# Side-chain swaps in a nanobody against a glutaredoxin domain

The nanobody covered a patch of loops and flanking helices on a glutaredoxin domain-containing protein from Bacillales, where exposed hydrophobic side chains lay beside a charged rim. Every structure and binding outcome described here was computed, not measured.

Target sequence: MAQAIVYSSTNCGFCKQLKTYLEEQNISYDERNIDENEAYREELARLGMMSVPLTLIGEKQILGFNPNRIKKALAALEAAE

Starting nanobody: QVQLQESGGGLVQAGGSLRLSCAASGSTSGFHSMGWYRQAPGKEREFVAGIFRSGLTLYADSVKGRFTISRDNDTVYLQMNSLKPEDTAVYYCAAYFATEDEDVSLYKYWGQGTQVTVSS

The two are predicted to dock like this:
Amino acid sequence: MAQAIVYSSTNCGFCKQLKTYLEEQNISYDERNIDENEAYREELARLGMMSVPLTLIGEKQILGFNPNRIKKALAALEAAE
Amino acid sequence: QVQLQESGGGLVQAGGSLRLSCAASGSTSGFHSMGWYRQAPGKEREFVAGIFRSGLTLYADSVKGRFTISRDNDTVYLQMNSLKPEDTAVYYCAAYFATEDEDVSLYKYWGQGTQVTVSS
């Protein structure tokens, strides 16, 4: 099971940076591109969010490209296991 | 510094329409995304509608088909049709802009809010 869920958009610079970072850190993720699937747009709206990228790790929701919050969320998730 | 100026709120009878506006100022570039949240007395602030720079739109289930968000440069509009008493709330403009901060790529700004009151 992937460590993160990532909501993204096509032609999104911050989304590309985020995905590159996750891959370099060997962090597994499932990508949900909101341009390709209306269901993913609806999911984003139900989360109360109107921006991408959005990274879900455990119960944490991290908006934008924020490596420090990603590391902290992963550390918290690993500690709970 | 980014500032958001809302306008267009007021009192309207059920079934009526209102158009909200939100203009962003203090920015030399456009928004990443902008939109609207609302908060009724005694309730949590909830998402209403949003629009990305690309033109892609998002709506809460409760307003689909009745509300339309649109954009002209850095000004965003919310056309609210078929208004119901349940739509009564303070409506807040929100915007995400790119940040210069190395730790955060997006920064959220809030307007002061505009009251919408729908009477039966």

Residues are numbered sequentially along each chain, and all swaps were in the binder. Initially, binder Tyr37, Phe47, Phe52 and Tyr96 surrounded target Met50, while CDR3 reached target Phe14. The best design so far, called the reference, was the basis and comparison for each step.

## Step 1: Phe52Thr and Ser105Met

With Phe52Thr and Ser105Met, computed binding fell sharply, and no reliable pose emerged. In CDR2, Phe52 had rested against target Ile34, Met50 and Ser51, a surface that threonine may be too small to cover. The CDR3 swap near target Phe65 could also have contributed.

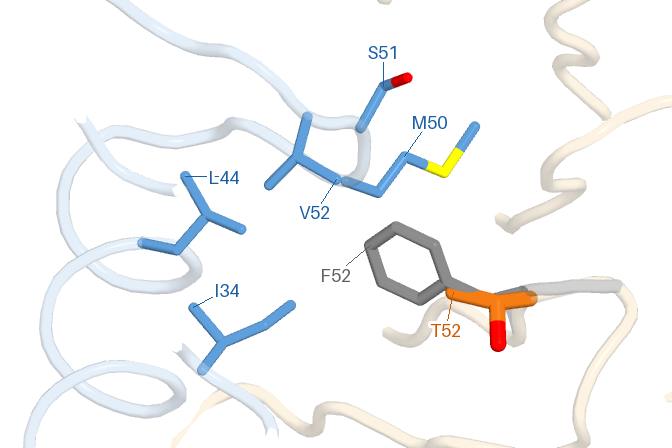
Phe52Thr overlaid on the earlier pose, with the old side chain gray, the new one orange, and target residues including Ile34 and Met50 blue. Only one of the repeated predictions is pictured each time, with dashes for its possible hydrogen bonds; the text follows the consensus of the predictions, so the two can differ.

## Step 2: Gly50Arg, Phe52Trp and Ser105Gln

Combining Gly50Arg, Phe52Trp and Ser105Gln ranked far lower, leaving the binder's placement uncertain. Binder Gly50 and Phe52 both bordered target Met50, so enlarging them may have crowded it, although neither swap was isolated.

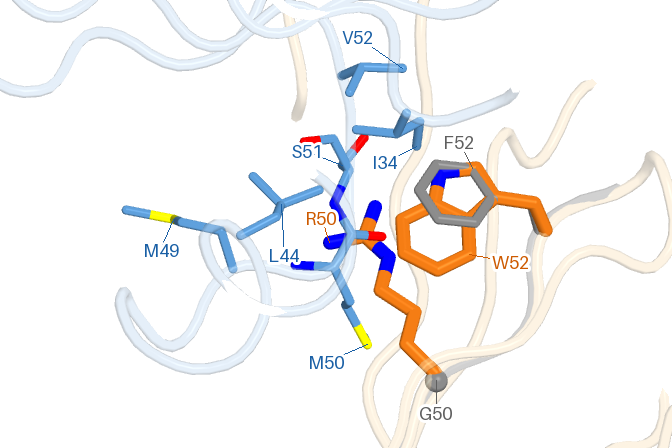
Phe52Trp and Gly50Arg overlaid on the earlier pose, near target Ile34 and Met50.

## Step 3: Ala98Pro

Ala98Pro raised computed binding and entered the reference. Like alanine, proline lay against target Phe14, and its ring may have stiffened CDR3 in a suitable shape. Binder Leu58 traded target Ala45 for Met50, while binder Leu106 lost contact with target Gly64.

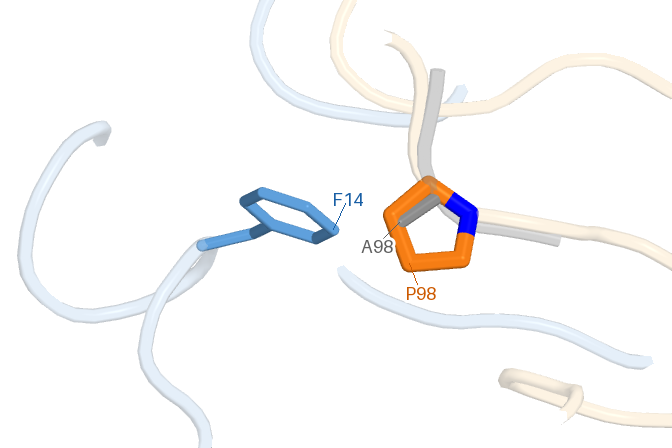
Ala98Pro beside target Phe14.

## Step 4: Gly50Asn, Leu56Glu and Ser105Asp

The model judged Gly50Asn, Leu56Glu and Ser105Asp together much less likely to bind and found no convincing pose. Binder Leu56 had contacted target Ile34 and Arg41, and binder Ser105 had nestled against target Phe14 and Phe65. Negative charges plausibly suited these partly nonpolar sites poorly.

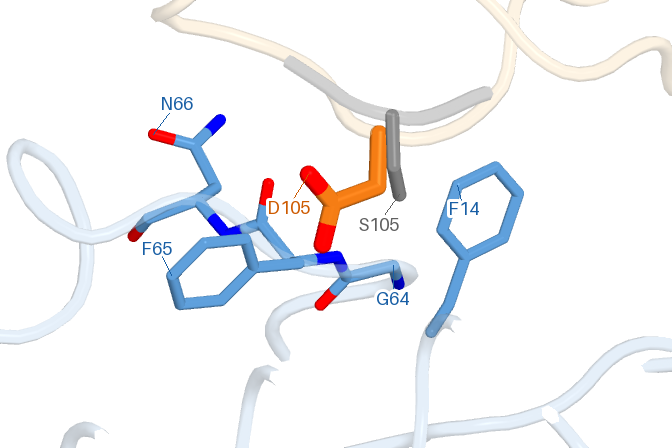
Ser105Asp overlaid on the earlier pose, near target Phe14 and Phe65.

## Step 5: Asp103Thr

Computed binding went down with Asp103Thr. The CDR3 aspartate had hydrogen-bonded to target Asn68, whereas threonine only grazed target Phe65. Binder Ser105 also lost its packing and backbone hydrogen bond with that phenylalanine, suggesting that the aspartate helped position the loop.

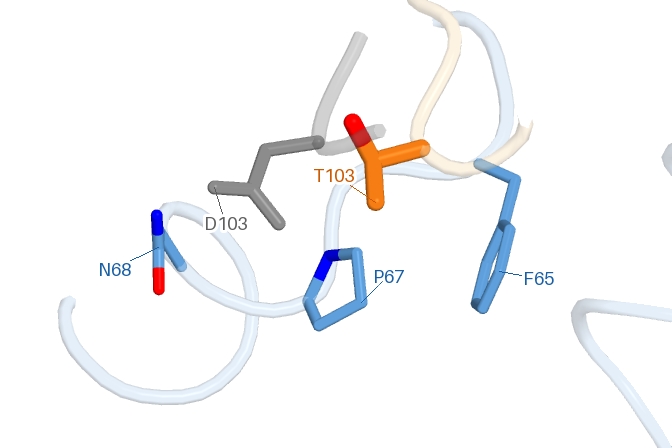
Asp103Thr with target Phe65, Pro67 and Asn68.

## Step 6: Leu56Phe and Ser105Arg

Leu56Phe with Ser105Arg ranked far lower. The phenylalanine kept target Arg41 but exchanged Ile34 for Asp35. The arginine merely brushed target Phe65 and Asn66, giving up serine's close fit and hydrogen bond, perhaps because it was too long. New contacts from binder Val104 and Leu106 evidently did not compensate.

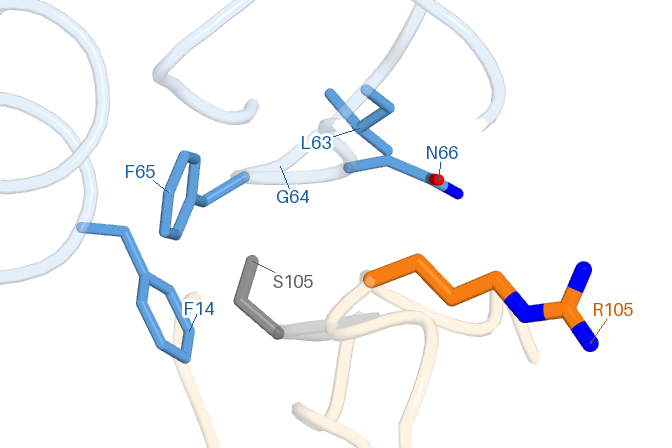
Ser105Arg with target Phe14, Phe65 and Asn66.

## Step 7: Asp103Tyr and Leu106Lys

Asp103Tyr and Leu106Lys brought a large drop in computed binding. Tyrosine lost the hydrogen bond to target Asn68, and lysine found no lasting contact where leucine had covered target Phe14. Binder Pro98 and Ser105 also left that ring, consistent with a wider loosening of CDR3.

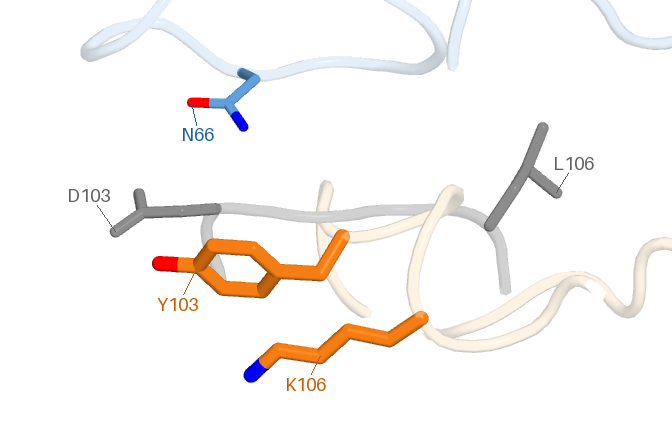
Asp103Tyr and Leu106Lys near target Asn66, with the old binder overlaid on the new pose.

## Step 8: Phe52His

Phe52His alone made binding far less likely, by the model. Phenylalanine had touched target Ile34, Met50, Ser51 and Val52, but histidine kept only a faint contact with Val52. Its more polar ring was probably a poor match for this largely hydrophobic site.

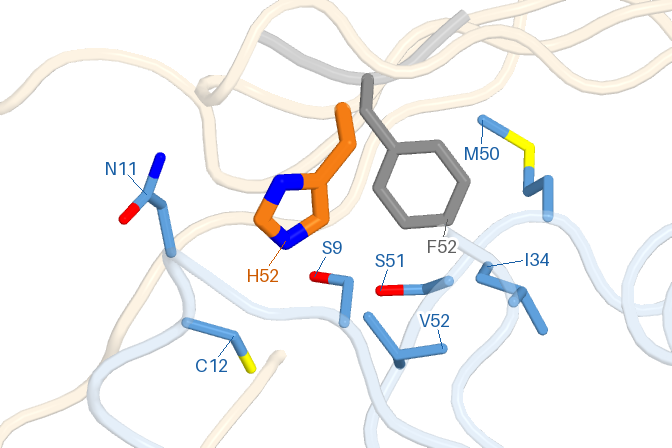
Phe52His among target Ile34, Met50, Ser51 and Val52.

## Step 9: Ser33Ile, Ala95Tyr and Asp103Gln

The variant carrying Ser33Ile, Ala95Tyr and Asp103Gln ranked far lower and could not be placed reliably. Isoleucine removed the CDR1 hydroxyl suited to bonding with the backbone of target Met50, and tyrosine added bulk near the same residue. Glutamine altered the partner of target Asn68. Any of these could have mattered.

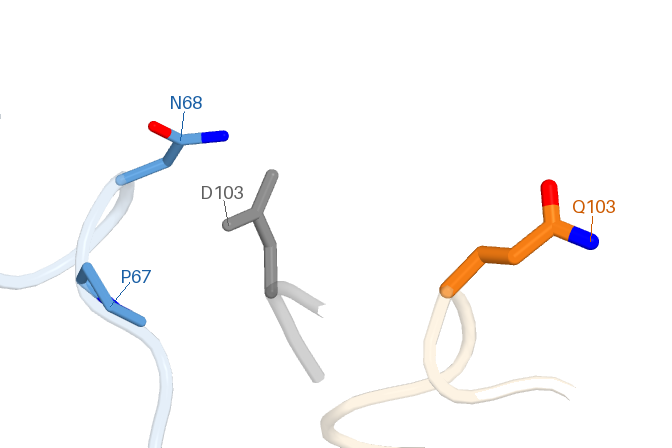
Asp103Gln overlaid on the earlier pose, near target Pro67 and Asn68.

## Step 10: Pro98Thr

Pro98Thr lowered computed binding, so proline stayed. Threonine still met target Phe14, but binder Ser105 lost its hold on target Phe14 and Phe65. This supported the inference that proline acted through the shape of the loop.

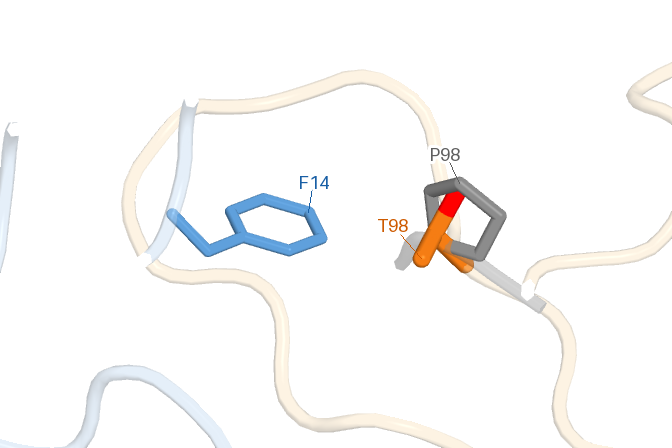
Pro98Thr beside target Phe14.

## Step 11: Phe52Leu and Leu56Ile

Phe52Leu with Leu56Ile ranked higher, and both were carried forward. Leucine touched target Ile34, Met50 and Val52 only lightly but, unlike histidine, kept the position nonpolar. Isoleucine retained target Ile34 and Arg41 and added Asp35, while binder Ser33 gained a hydrogen bond to target Ser51. These gains may have outweighed the lost ring, though neither swap could be credited alone.

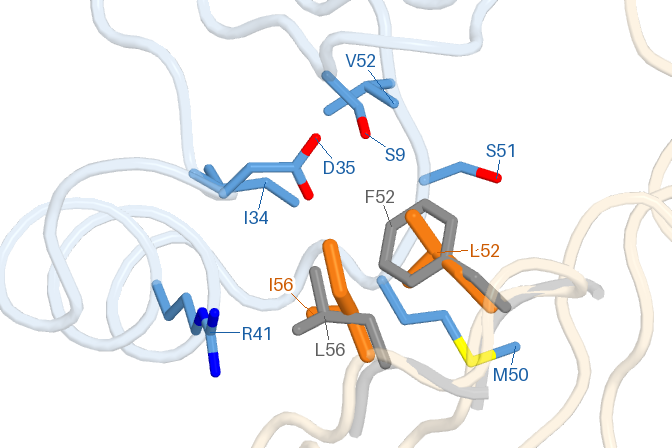
Phe52Leu and Leu56Ile with target Ile34, Asp35, Arg41 and Met50.

## Step 12: Gly50Ser and Leu52Asn

After Gly50Ser and Leu52Asn, computed binding dropped steeply and the pose became uncertain. Both former residues had made only light contact around target Met50. Polar groups may have been costly to bury there, or serine may have lacked room.

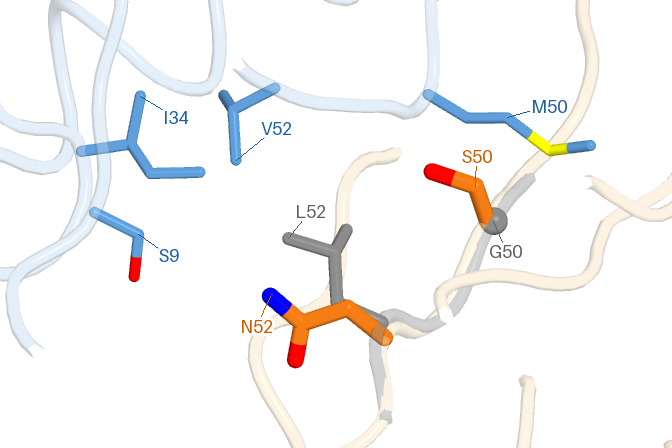
Leu52Asn and Gly50Ser overlaid on the earlier pose, near target Ile34, Met50 and Val52.

## Step 13: Phe97Tyr

Phe97Tyr ranked lower. Neither ring at this CDR3 position touched the target consistently. The hydrogen bond from binder Ser33 to target Ser51 disappeared, but the contacts did not reveal why.

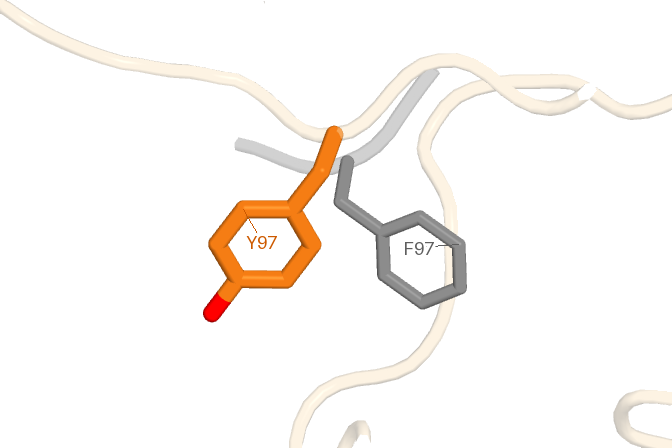
Phe97Tyr, with no target residue near enough to draw.

## Step 14: Arg53Trp, Val104Thr and Tyr107Val

Computed binding went up with Arg53Trp, Val104Thr and Tyr107Val, and all three joined the reference. None of the old residues had engaged the target steadily. Tryptophan now lay against target Cys12 and Val52, threonine skimmed target Phe65 and Asn66, and valine made no lasting contact. The added nonpolar coverage from CDR2 was a plausible cause, but it was not tested separately.

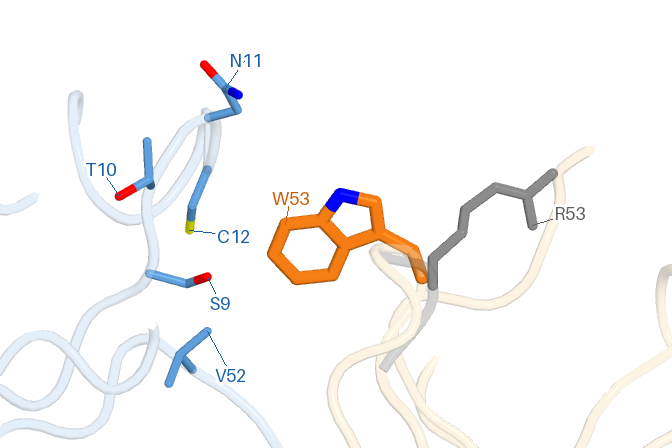
Arg53Trp with target Asn11, Cys12 and Val52.

## Step 15: Tyr96Trp

Tyr96Trp left computed binding about level, and the reference kept tyrosine. Both CDR3 rings rested on target Met50 and Leu63, and binder Ser33 gained packing against that methionine. Either aromatic side chain appeared adequate.

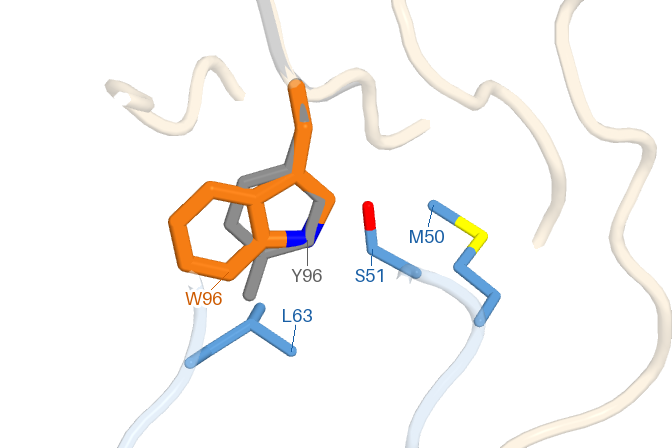
Tyr96Trp with target Met50, Ser51 and Leu63.

## Step 16: Gly50Arg and Asp103Asn

Gly50Arg with Asp103Asn was predicted to be much less likely to bind, and yielded no dependable pose. Binder Asp103 had by now formed a backbone hydrogen bond to target Asn66, which asparagine could in principle keep. Crowding of target Met50 by arginine therefore seemed the likelier explanation.

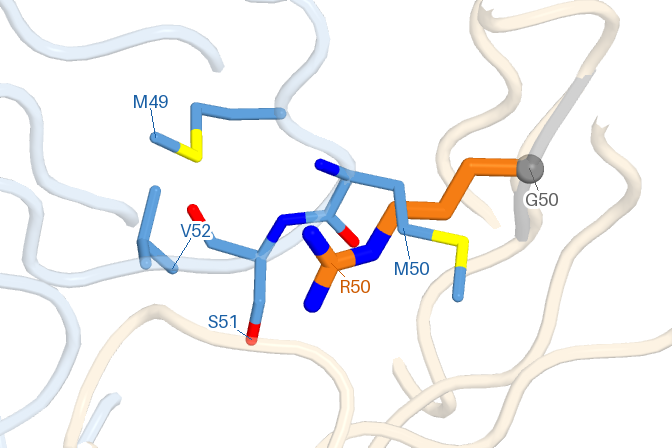
Gly50Arg overlaid on the earlier pose, near target Met49, Met50 and Ser51.

## Step 17: Gly50Ile, Leu52Phe and Tyr96Ala

Together, Gly50Ile, Leu52Phe and Tyr96Ala ranked far lower, with no well-defined complex. All three bordered target Met50. Isoleucine and phenylalanine added bulk, while alanine removed the ring covering target Met50 and Leu63. Earlier references had accommodated Phe52, making the other two swaps more suspect.

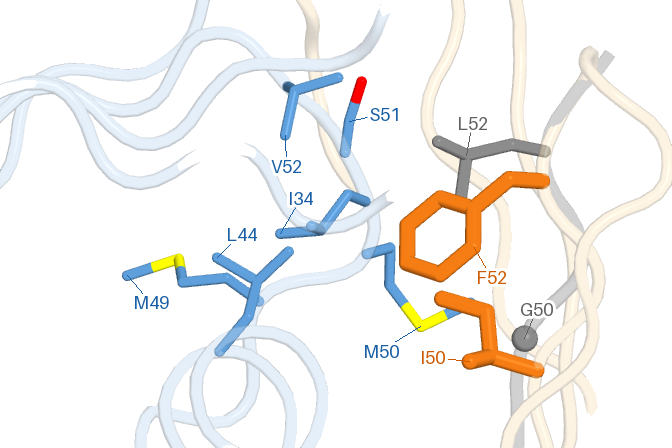
Leu52Phe and Gly50Ile with target Ile34, Leu44 and Met50.

## The resulting design

The reference from step 14 was the best overall, ranking far above the start with a confidently predicted interface. It carried Phe52Leu, Arg53Trp, Leu56Ile, Ala98Pro, Val104Thr and Tyr107Val.

Final nanobody: QVQLQESGGGLVQAGGSLRLSCAASGSTSGFHSMGWYRQAPGKEREFVAGILWSGITLYADSVKGRFTISRDNDTVYLQMNSLKPEDTAVYYCAAYFPTEDEDTSLVKYWGQGTQVTVSS

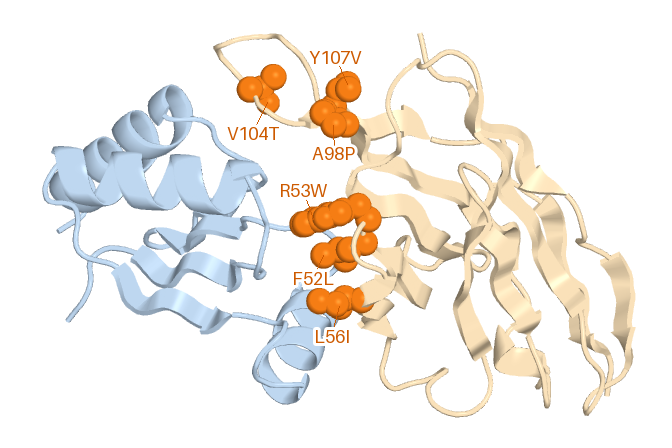
The final complex, with the target pale blue, the binder pale orange and the changed side chains as orange spheres.

## What the target wanted from a binder

The predictions favored a hydrophobic enclosure for target Met50, built from binder Tyr37, Phe47, Leu58 and an aromatic residue at 96. In CDR2, they preferred Leu52 paired with Ile56 near target Ile34, and the set of swaps that placed Trp53 on target Cys12 and Val52. Binder His32 and Ser33 supplied hydrogen bonds to the target's Met50–Val52 loop, while framework Asp61 and Lys64 formed salt bridges with target Arg46 and Glu42. Around target Phe14 and Phe65, the favored CDR3 had rigid Pro98, small polar Ser105, hydrophobic Leu106 and a supporting Asp103.

The predictions argued against polar residues at binder position 52, bulky or charged ones at 105, and any replacement of Gly50. The last two cautions rested on combined swaps alone, but every variant that changed either position ranked far lower.